# A helical minibinder on a bacterial amidase

## The surface the binder covers

What does the binder rest on? It covers a mostly nonpolar patch of the target, an N-acetylmuramoyl-L-alanine amidase from Bacteroidales, a type of enzyme that cuts bacterial cell-wall peptidoglycan. Part of the patch is a helix carrying leucines and arginines; beside it lie strand residues and a proline-containing loop.

Target sequence: MRQENIRYIVVHCSATRCTMDYTEVMLERDHKARGFRHAGYHFYVRRSGSIIPLRPLDEVGAHARGYNACSWGVCYEGGLDATGQPTDTRTEAQQRALRLLLIRLHRLAPESIILGHRDLSPDRDGDGEVEPHEWIKVCPCFDARQAYRLISEGREVYDA

Starting binder, 63 residues: RRFDLSDRELRDDPALTLAFLDYLAYARRRGRSTSGVERAFFRFIANRGDRDAFREFVDFLRQ

Modelled complex:
């Protein structure tokens, strides 16, 4: 998968409660148990702000049906509050790490648009239906398209 | 200095991943192949692996 083919950088969350540790080892095991060769995202951002590479940038991911061949996947740990409700659980460290990471990924693929998983339409087949899985409607539990709009527009190219 | 990291920091700090992406942008602007260093970076993170494949990247970090 060549960089010039990247049209999207898709933000996800792990769909785990903000009160638990969901390590990259656990993520890898869960994805392998589902039949993937390894984790489906390119990067995983822990609640501490650690950025864990999971797939090489030239490898097709397994994170967004219909979009894997034209996108990079970036997942942050969390997305559910302590009671299991979808919530923007990003720590301040995660917000900084995501911004710094996304600026660099967009520099490598300047034609790409940064958006959330929920911003992708599963109805590329032309049937007009949104994906029936309720999680796709809320992932990544914040408005990533709006939060990173300046990066997508090439107006935020330096980190603070 | 941002690029003067210990081996443990090189594996565990978000600065390592960010510096690697900065290197990719640098190398591609100069027309260099990055496929070998990308695979080695991945093995380094996953396996504490092959530092020889990283030599160019590590040298970039420490210049």
């Amino acid at each position: 998968m060549r960089q010039e083919n990247i049209r999207y950088i898709v933000v996800h969350c792990s769909a785990t409660r903000c009160t638990m540790d969901y390590t990259e080892v656990m993520l890898e095991r869960d994805h392998k148990a589902r039949g993937f060769r390894h984790a489906g995202y390119h990067f995983y951002v822990r609640r501490s702000g650690s950025i864990i590479p999971l797939r090489p940038l030239d490898e097709v991911g397994a994170h967004a049906r219909g979009y894997n061949a034209c996108s990079w996947g970036v997942c942050y740990e969390g997305g559910l509050d302590a009671t299991g409700q979808p919530t923007d659980t990003r720590t301040e460290a995660q917000q900084r790490a995501l911004r710094l990471l996304l600026i660099r990924l967009h520099r490598l693929a300047p034609e790409s648009i940064i958006l959330g998983h929920r911003d992708l339409s599963p109805d590329r087949d032309g049937d007009g239906e949104v994906e029936p899985h309720e999680w796709i409607k809320v992932c990544p539990c914040f408005d990533a398209r709006q939060a990173y709009r300046l990066i997508s527009e090439g107006r935020e190219v330096y980190d603070a | 200095r941002r690029f003067d990291l210990s081996d443990r920091e090189l594996r565990d700090d978000p600065a390592l991943t960010l510096a690697f992406l900065d290197y990719l942008a640098y190398a591609r602007r100069r027309g260099r192949s990055t496929s070998g260093v990308e695979r080695a970076f991945f093995r380094f993170i996953a396996n504490r692996g092959d530092r020889d494949a990283f030599r160019e990247f590590v040298d970039f970090l420490r210049q």

Which residues meet? Binder helix 2 lies against the target's F43, I51, L100, L101, R104, L105, R107 and L108, with R28 reaching Q3. Binder helix 3 covers the target's P53, R55 and P56, and its E38 sits near D58.

How far can this be trusted? Structures and outcomes alike are computed by a prediction model, and no experiment has tested them. Each mutation is made on the current lead, which is replaced only when a design is predicted to do better.

## Helix 2 against the target's leucines and arginines

Thinking about L21A for the binder: worth it? L21, on helix 2, packs against the target's F43, R104 and L105.

Prediction: Probably not; binding is predicted to fall sharply, and the current lead stays. The model no longer settles on a confident placement, so there are no new contacts to read. Alanine is much smaller than leucine, and probably fills too little of this space.

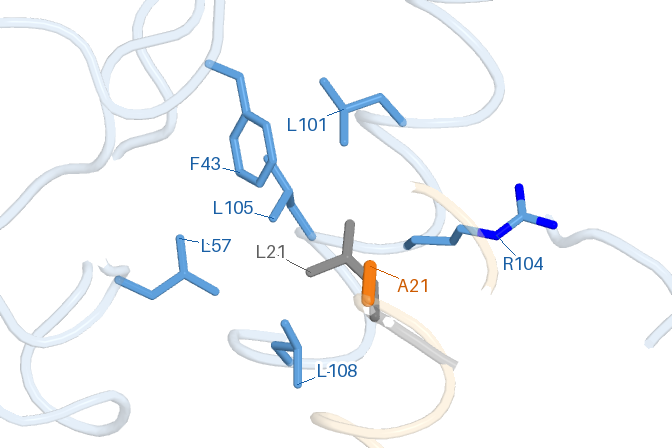
L21A, with the old side chain gray, the new one orange and the target's residues, including F43, R104 and L105, blue. Each close-up shows one of several predicted models, with close polar atoms joined by dashes; the text follows the consensus of the predictions, so the two can differ.

How does L18E alter the way the binder recognises the target? L18 is the binder's nonpolar contact with I51, L100 and L101, and it also touches R104.

Prediction: Recognition worsens greatly, and the starting design remains the lead. Again no reliable docking emerges. Glutamate likely puts a charge among nonpolar side chains, and the nearby positive R104 does not appear to make up for it.

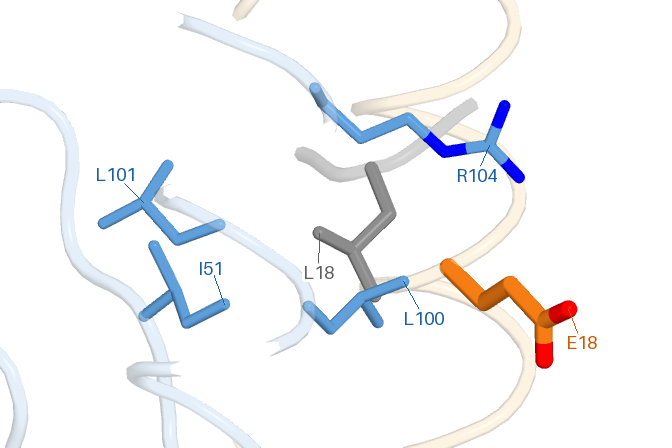
L18E beside the target's I51, L100, L101 and R104.

Should L21R be avoided? This returns to L21, whose leucine side chain meets the target's F43, R104 and L105.

Prediction: Yes, binding is expected to drop a long way; the lead is unchanged. The binder's position becomes uncertain. Arginine is long and positively charged, which probably suits neither the nonpolar neighbours nor the target's own positive R104.

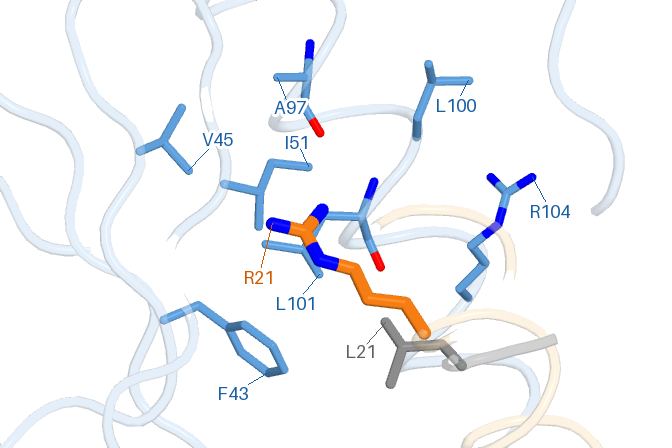
L21R laid onto the earlier design's pose, near the target's F43, L101 and R104.

Verdict on D22Q? D22, on helix 2, packs on the target's R104 and forms salt bridges, pairings of opposite charges, with R104 and R107.

Prediction: Detrimental, by a large margin, so the lead stands. No trustworthy interface is modelled. Glutamine is polar but uncharged, so it cannot form those salt bridges; losing the negative charge is the likely problem.

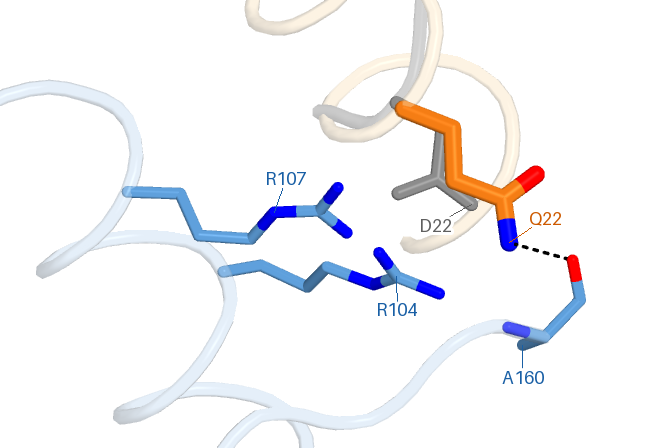
D22Q with the target's R104, R107 and A160.

## The proline contact, and helix 2 again

Thinking about F41W for the binder: worth it? F41 is on helix 3, where its ring packs on the target's P53.

Prediction: Not for binding; no real change is expected, and the lead is kept. W41 still packs on P53, while the binder's R11 gains a salt bridge with the target's E24. One large aromatic side chain probably replaces another here without much consequence.

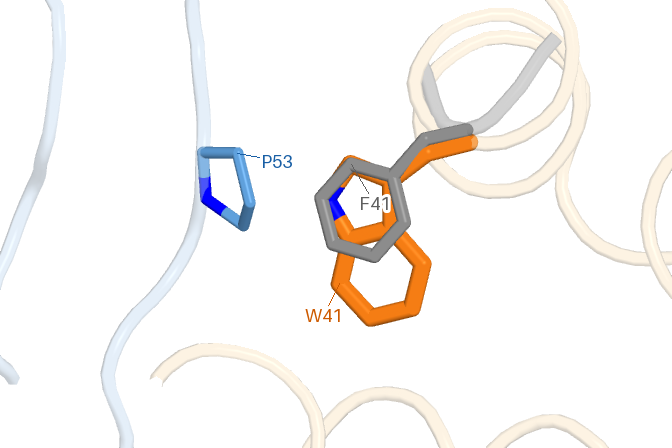
F41W against the target's P53.

How does D22W alter the way the binder recognises the target? In the lead, D22 pairs its negative charge with the target's R104 and R107.

Prediction: Recognition worsens severely, and the lead does not change. The modelled complex loses its defined arrangement. Tryptophan brings a large aromatic surface but no negative charge for the two arginines, which probably matters more.

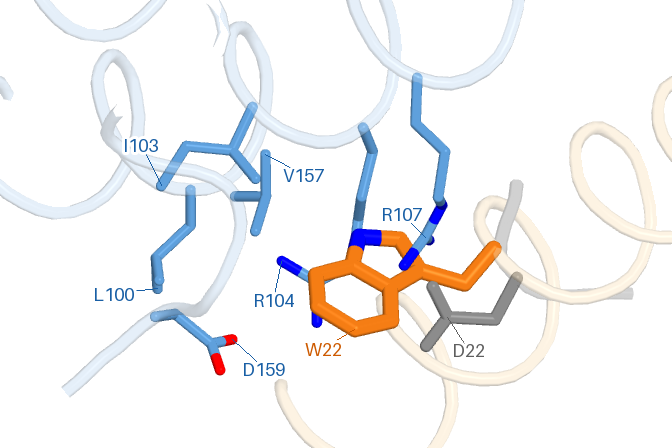
D22W laid onto the earlier design's pose, near the target's L100, R104 and R107.

Should L18Q be avoided? The leucine being replaced lies against the target's I51, L100, L101 and R104.

Prediction: Yes, binding is predicted to drop heavily; the lead remains. No dependable pose is found. Glutamine has no charge, so polarity alone may be enough to spoil this largely nonpolar contact.

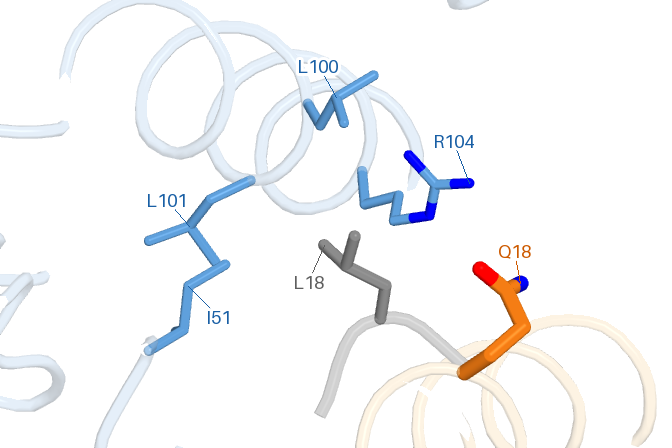
L18Q laid onto the earlier design's pose, with the target's I51, L100, L101 and R104.

Verdict on L18K? The position is the same, with I51, L100, L101 and R104 of the target around the leucine.

Prediction: Detrimental, with a large expected loss, and the lead holds. The model cannot place this binder with confidence. Lysine likely fails because it brings a positive charge to nonpolar residues and to R104, which is positive too.

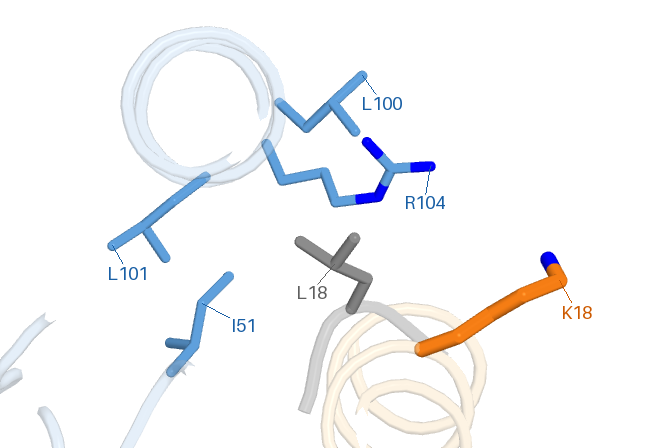
L18K laid onto the earlier design's pose, with the target's I51, L100, L101 and R104.

Thinking about F41K for the binder: worth it? F41 of helix 3 packs its aromatic ring on the target's P53.

Prediction: Probably not; binding is predicted to fall, plainly though not drastically, and the lead stays. K41 makes no lasting contact with the target, although R11 gains a salt bridge with the target's E24, as it does in F41W. A charged lysine is probably a poor partner for nonpolar P53.

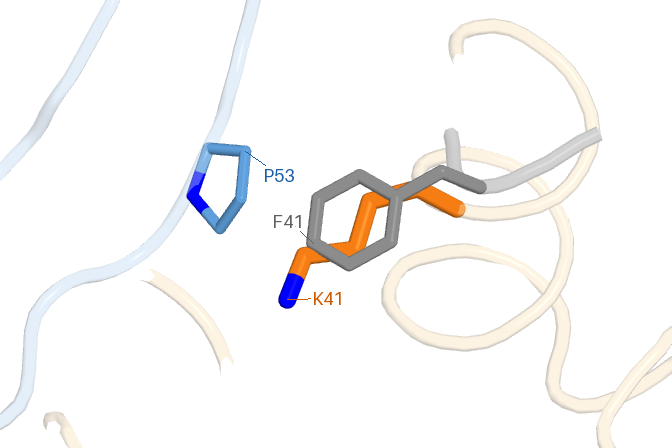
F41K near the target's P53.

How does D22P alter the way the binder recognises the target? D22 holds the salt bridges to the target's R104 and R107 from within helix 2.

Prediction: Recognition worsens by a wide margin, so the lead is retained. The interface is no longer resolved. Proline lacks the negative charge and also tends to disrupt helices; either could contribute, and this design cannot separate them.

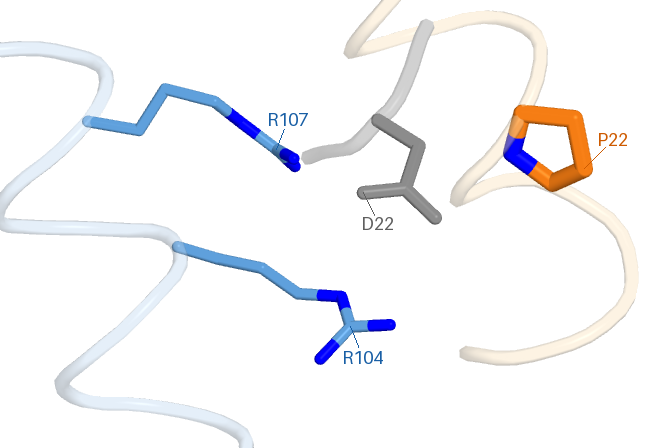
D22P laid onto the earlier design's pose, with the target's R104 and R107.

Should D22F be avoided? Here phenylalanine takes the place of the aspartate that bridges to the target's R104 and R107.

Prediction: Yes, a large drop in binding is expected, and the lead is untouched. No firm placement survives. Phenylalanine is nonpolar and uncharged, so the arginines probably lose their partner once more.

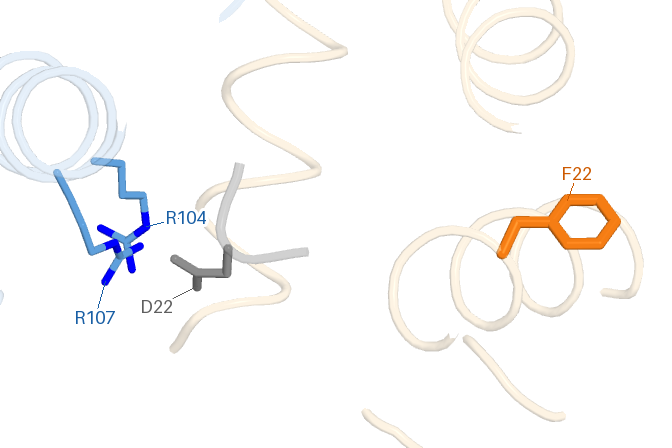
D22F laid onto the earlier design's pose, with the target's R104 and R107.

## Along helix 2, from R107 to I51

Verdict on A25L? A25 is a small helix 2 residue that packs on the target's R107.

Prediction: Neutral, with binding expected to stay about level; the lead is kept. L25 touches R107 and L108, and the backbone of L18 gains a hydrogen bond to R104. In exchange, D22 loses its salt bridge with R107 and L24 its contact with L108. These gains and losses may roughly cancel.

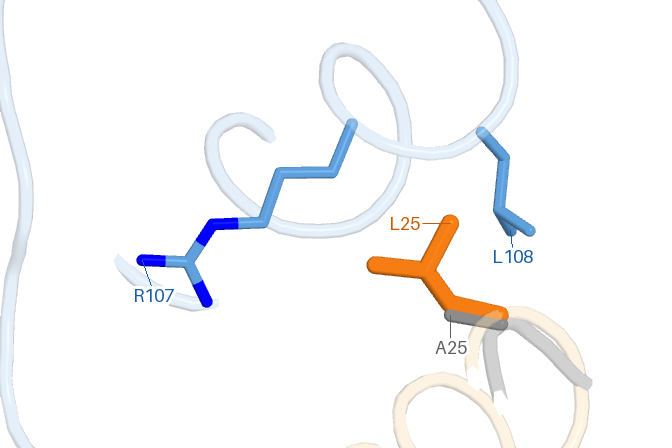
A25L with the target's R107 and L108.

Thinking about L21F for the binder: worth it? L21 packs on the target's F43, R104 and L105, and phenylalanine would keep the position nonpolar.

Prediction: Probably not; a steep fall in binding is predicted, and the lead survives. The pose is again not confident. Phenylalanine is bulkier than leucine and may not fit, but with no reliable contacts to inspect, that remains a guess.

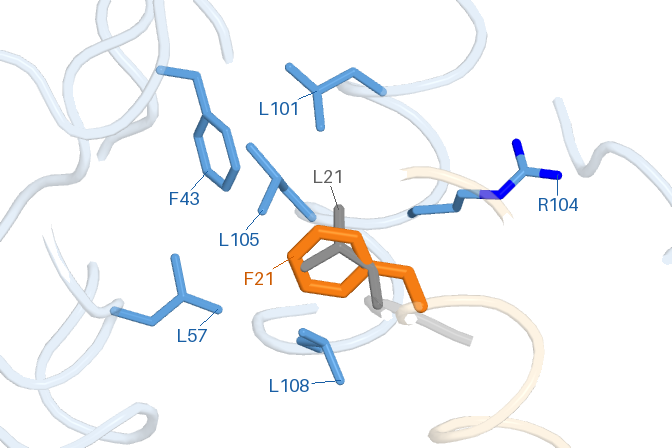
L21F among the target's F43, R104 and L105.

How does T17K alter the way the binder recognises the target? T17 packs on the target's F43 and I51, and its side chain hydrogen-bonds to the backbone of I51.

Prediction: Recognition worsens markedly, leaving the lead in place. The model gives no settled interface. Lysine is longer than threonine and charged, which is probably unwelcome beside two nonpolar residues.

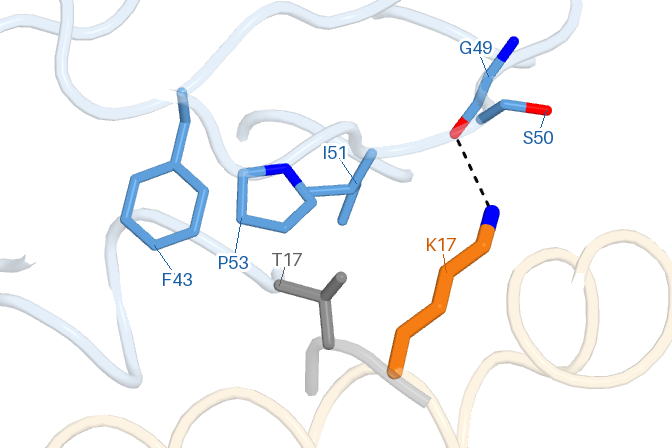
T17K near the target's F43, S50 and I51.

Should L18A be avoided? L18 touches the target's I51, L100, L101 and R104, and alanine would keep the spot nonpolar but shorten the side chain.

Prediction: Yes, binding is expected to drop, though less than with the charged or polar replacements, and the lead stays. A18 still packs on L100 and R104 but no longer reaches I51 or L101. Nearby, T17 loses F43 and its hydrogen bond to I51, and L21 loses F43. The smaller side chain probably leaves this region loosely packed.

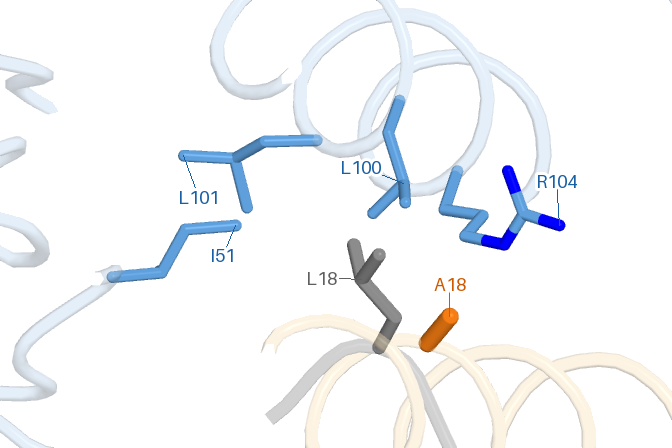
L18A with the target's I51, L100, L101 and R104.

## The chain's start and the edges of the helices

Verdict on R2M? R2 lies in the loop at the start of the binder and has no steady contact with the target.

Prediction: Neutral; binding is expected to be about the same, so the lead does not move. M2 finds no steady contact either. A residue away from the interface probably has little to offer, whatever its chemistry.

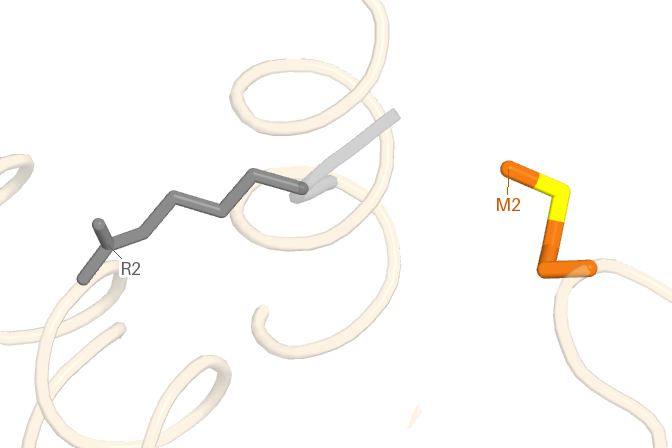
R2M, with the old binder laid onto the new pose and no target residue close enough to be drawn.

Thinking about E38M for the binder: worth it? E38, on helix 3, holds a negative charge close to the target's D58, which is also negative.

Prediction: Probably, yes. A plain gain in binding is predicted, and this design becomes the current lead. M38 packs on the target's P56 and L57. The gain likely reflects the removal of like charges, the new nonpolar contact, or both.

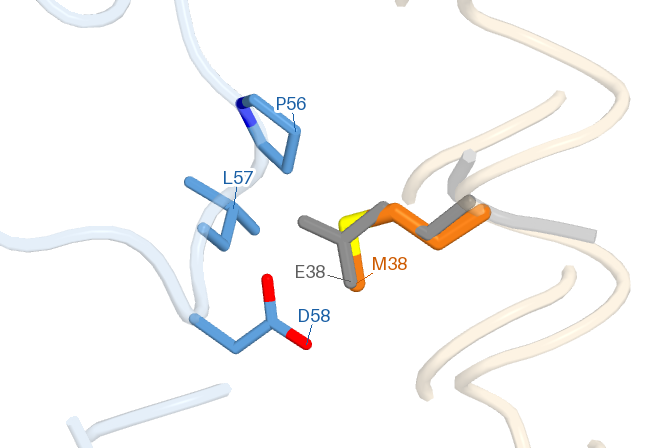
E38M beside the target's P56, L57 and D58.

How does P14S alter the way the binder recognises the target? It is made on the lead carrying E38M. P14, on helix 2, packs on the target's I51.

Prediction: Recognition improves greatly, and this design takes over as the lead. S14 still packs on I51, and its side chain now hydrogen-bonds to the backbone of I51, which proline's side chain cannot do. Yet T17 loses its own hydrogen bond there, L18 loses L101 and F42 loses L54. The new bond is a likely help, but the contacts do not fully explain so large a gain.

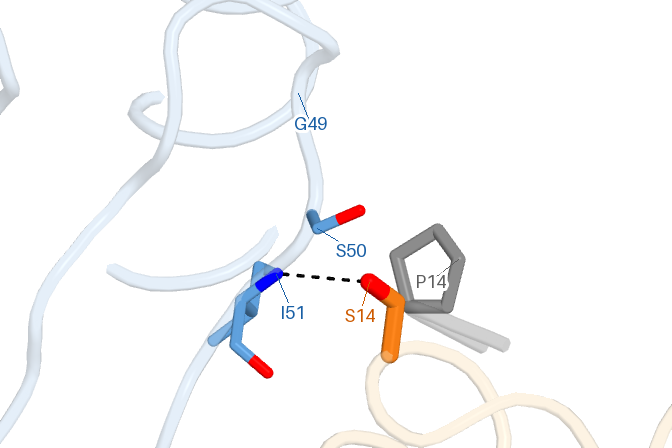
P14S with the target's G49, S50 and I51.

## The finished interface

Which design ends up best? The one carrying P14S/E38M, predicted to bind far better than the start, with a confident modelled interface.

Final binder: RRFDLSDRELRDDSALTLAFLDYLAYARRRGRSTSGVMRAFFRFIANRGDRDAFREFVDFLRQ

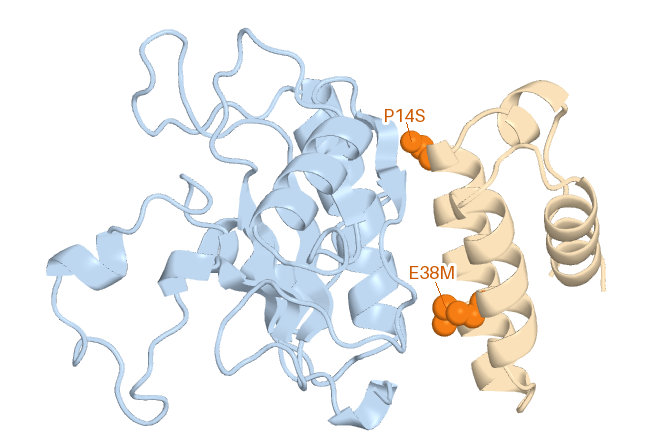
The whole final complex, with the target pale blue, the binder pale orange and the side chains changed from the start, S14 and M38, as orange spheres.

## What this target wants from a binder

Which positions carry the interface? The predictions favor leucine at 18 and 21, facing the target's I51, F43, L100 and the helix around R104. At 18, a smaller nonpolar residue costs less than a polar or charged one; at 21, smaller, larger and charged replacements all fail.

Where does charge belong? A negative charge at 22 is favored, opposite R104 and R107. All four uncharged replacements are predicted to do far worse, although no other acidic residue is tried.

What suits the edges? Position 41 favors an aromatic side chain on P53, with phenylalanine and tryptophan about equal and lysine worse. Position 38 favors nonpolar methionine over a negative charge near D58. Position 14 favors serine, which can hydrogen-bond to the backbone of I51, and position 17 tolerates losing its own such bond in that setting, but not a change to lysine in the starting design.

What is best avoided? The predictions speak against charge among the nonpolar contacts and against losing the acid that faces the arginines. They also suggest little return from enlarging A25 or changing R2, which leave predicted binding about where it was.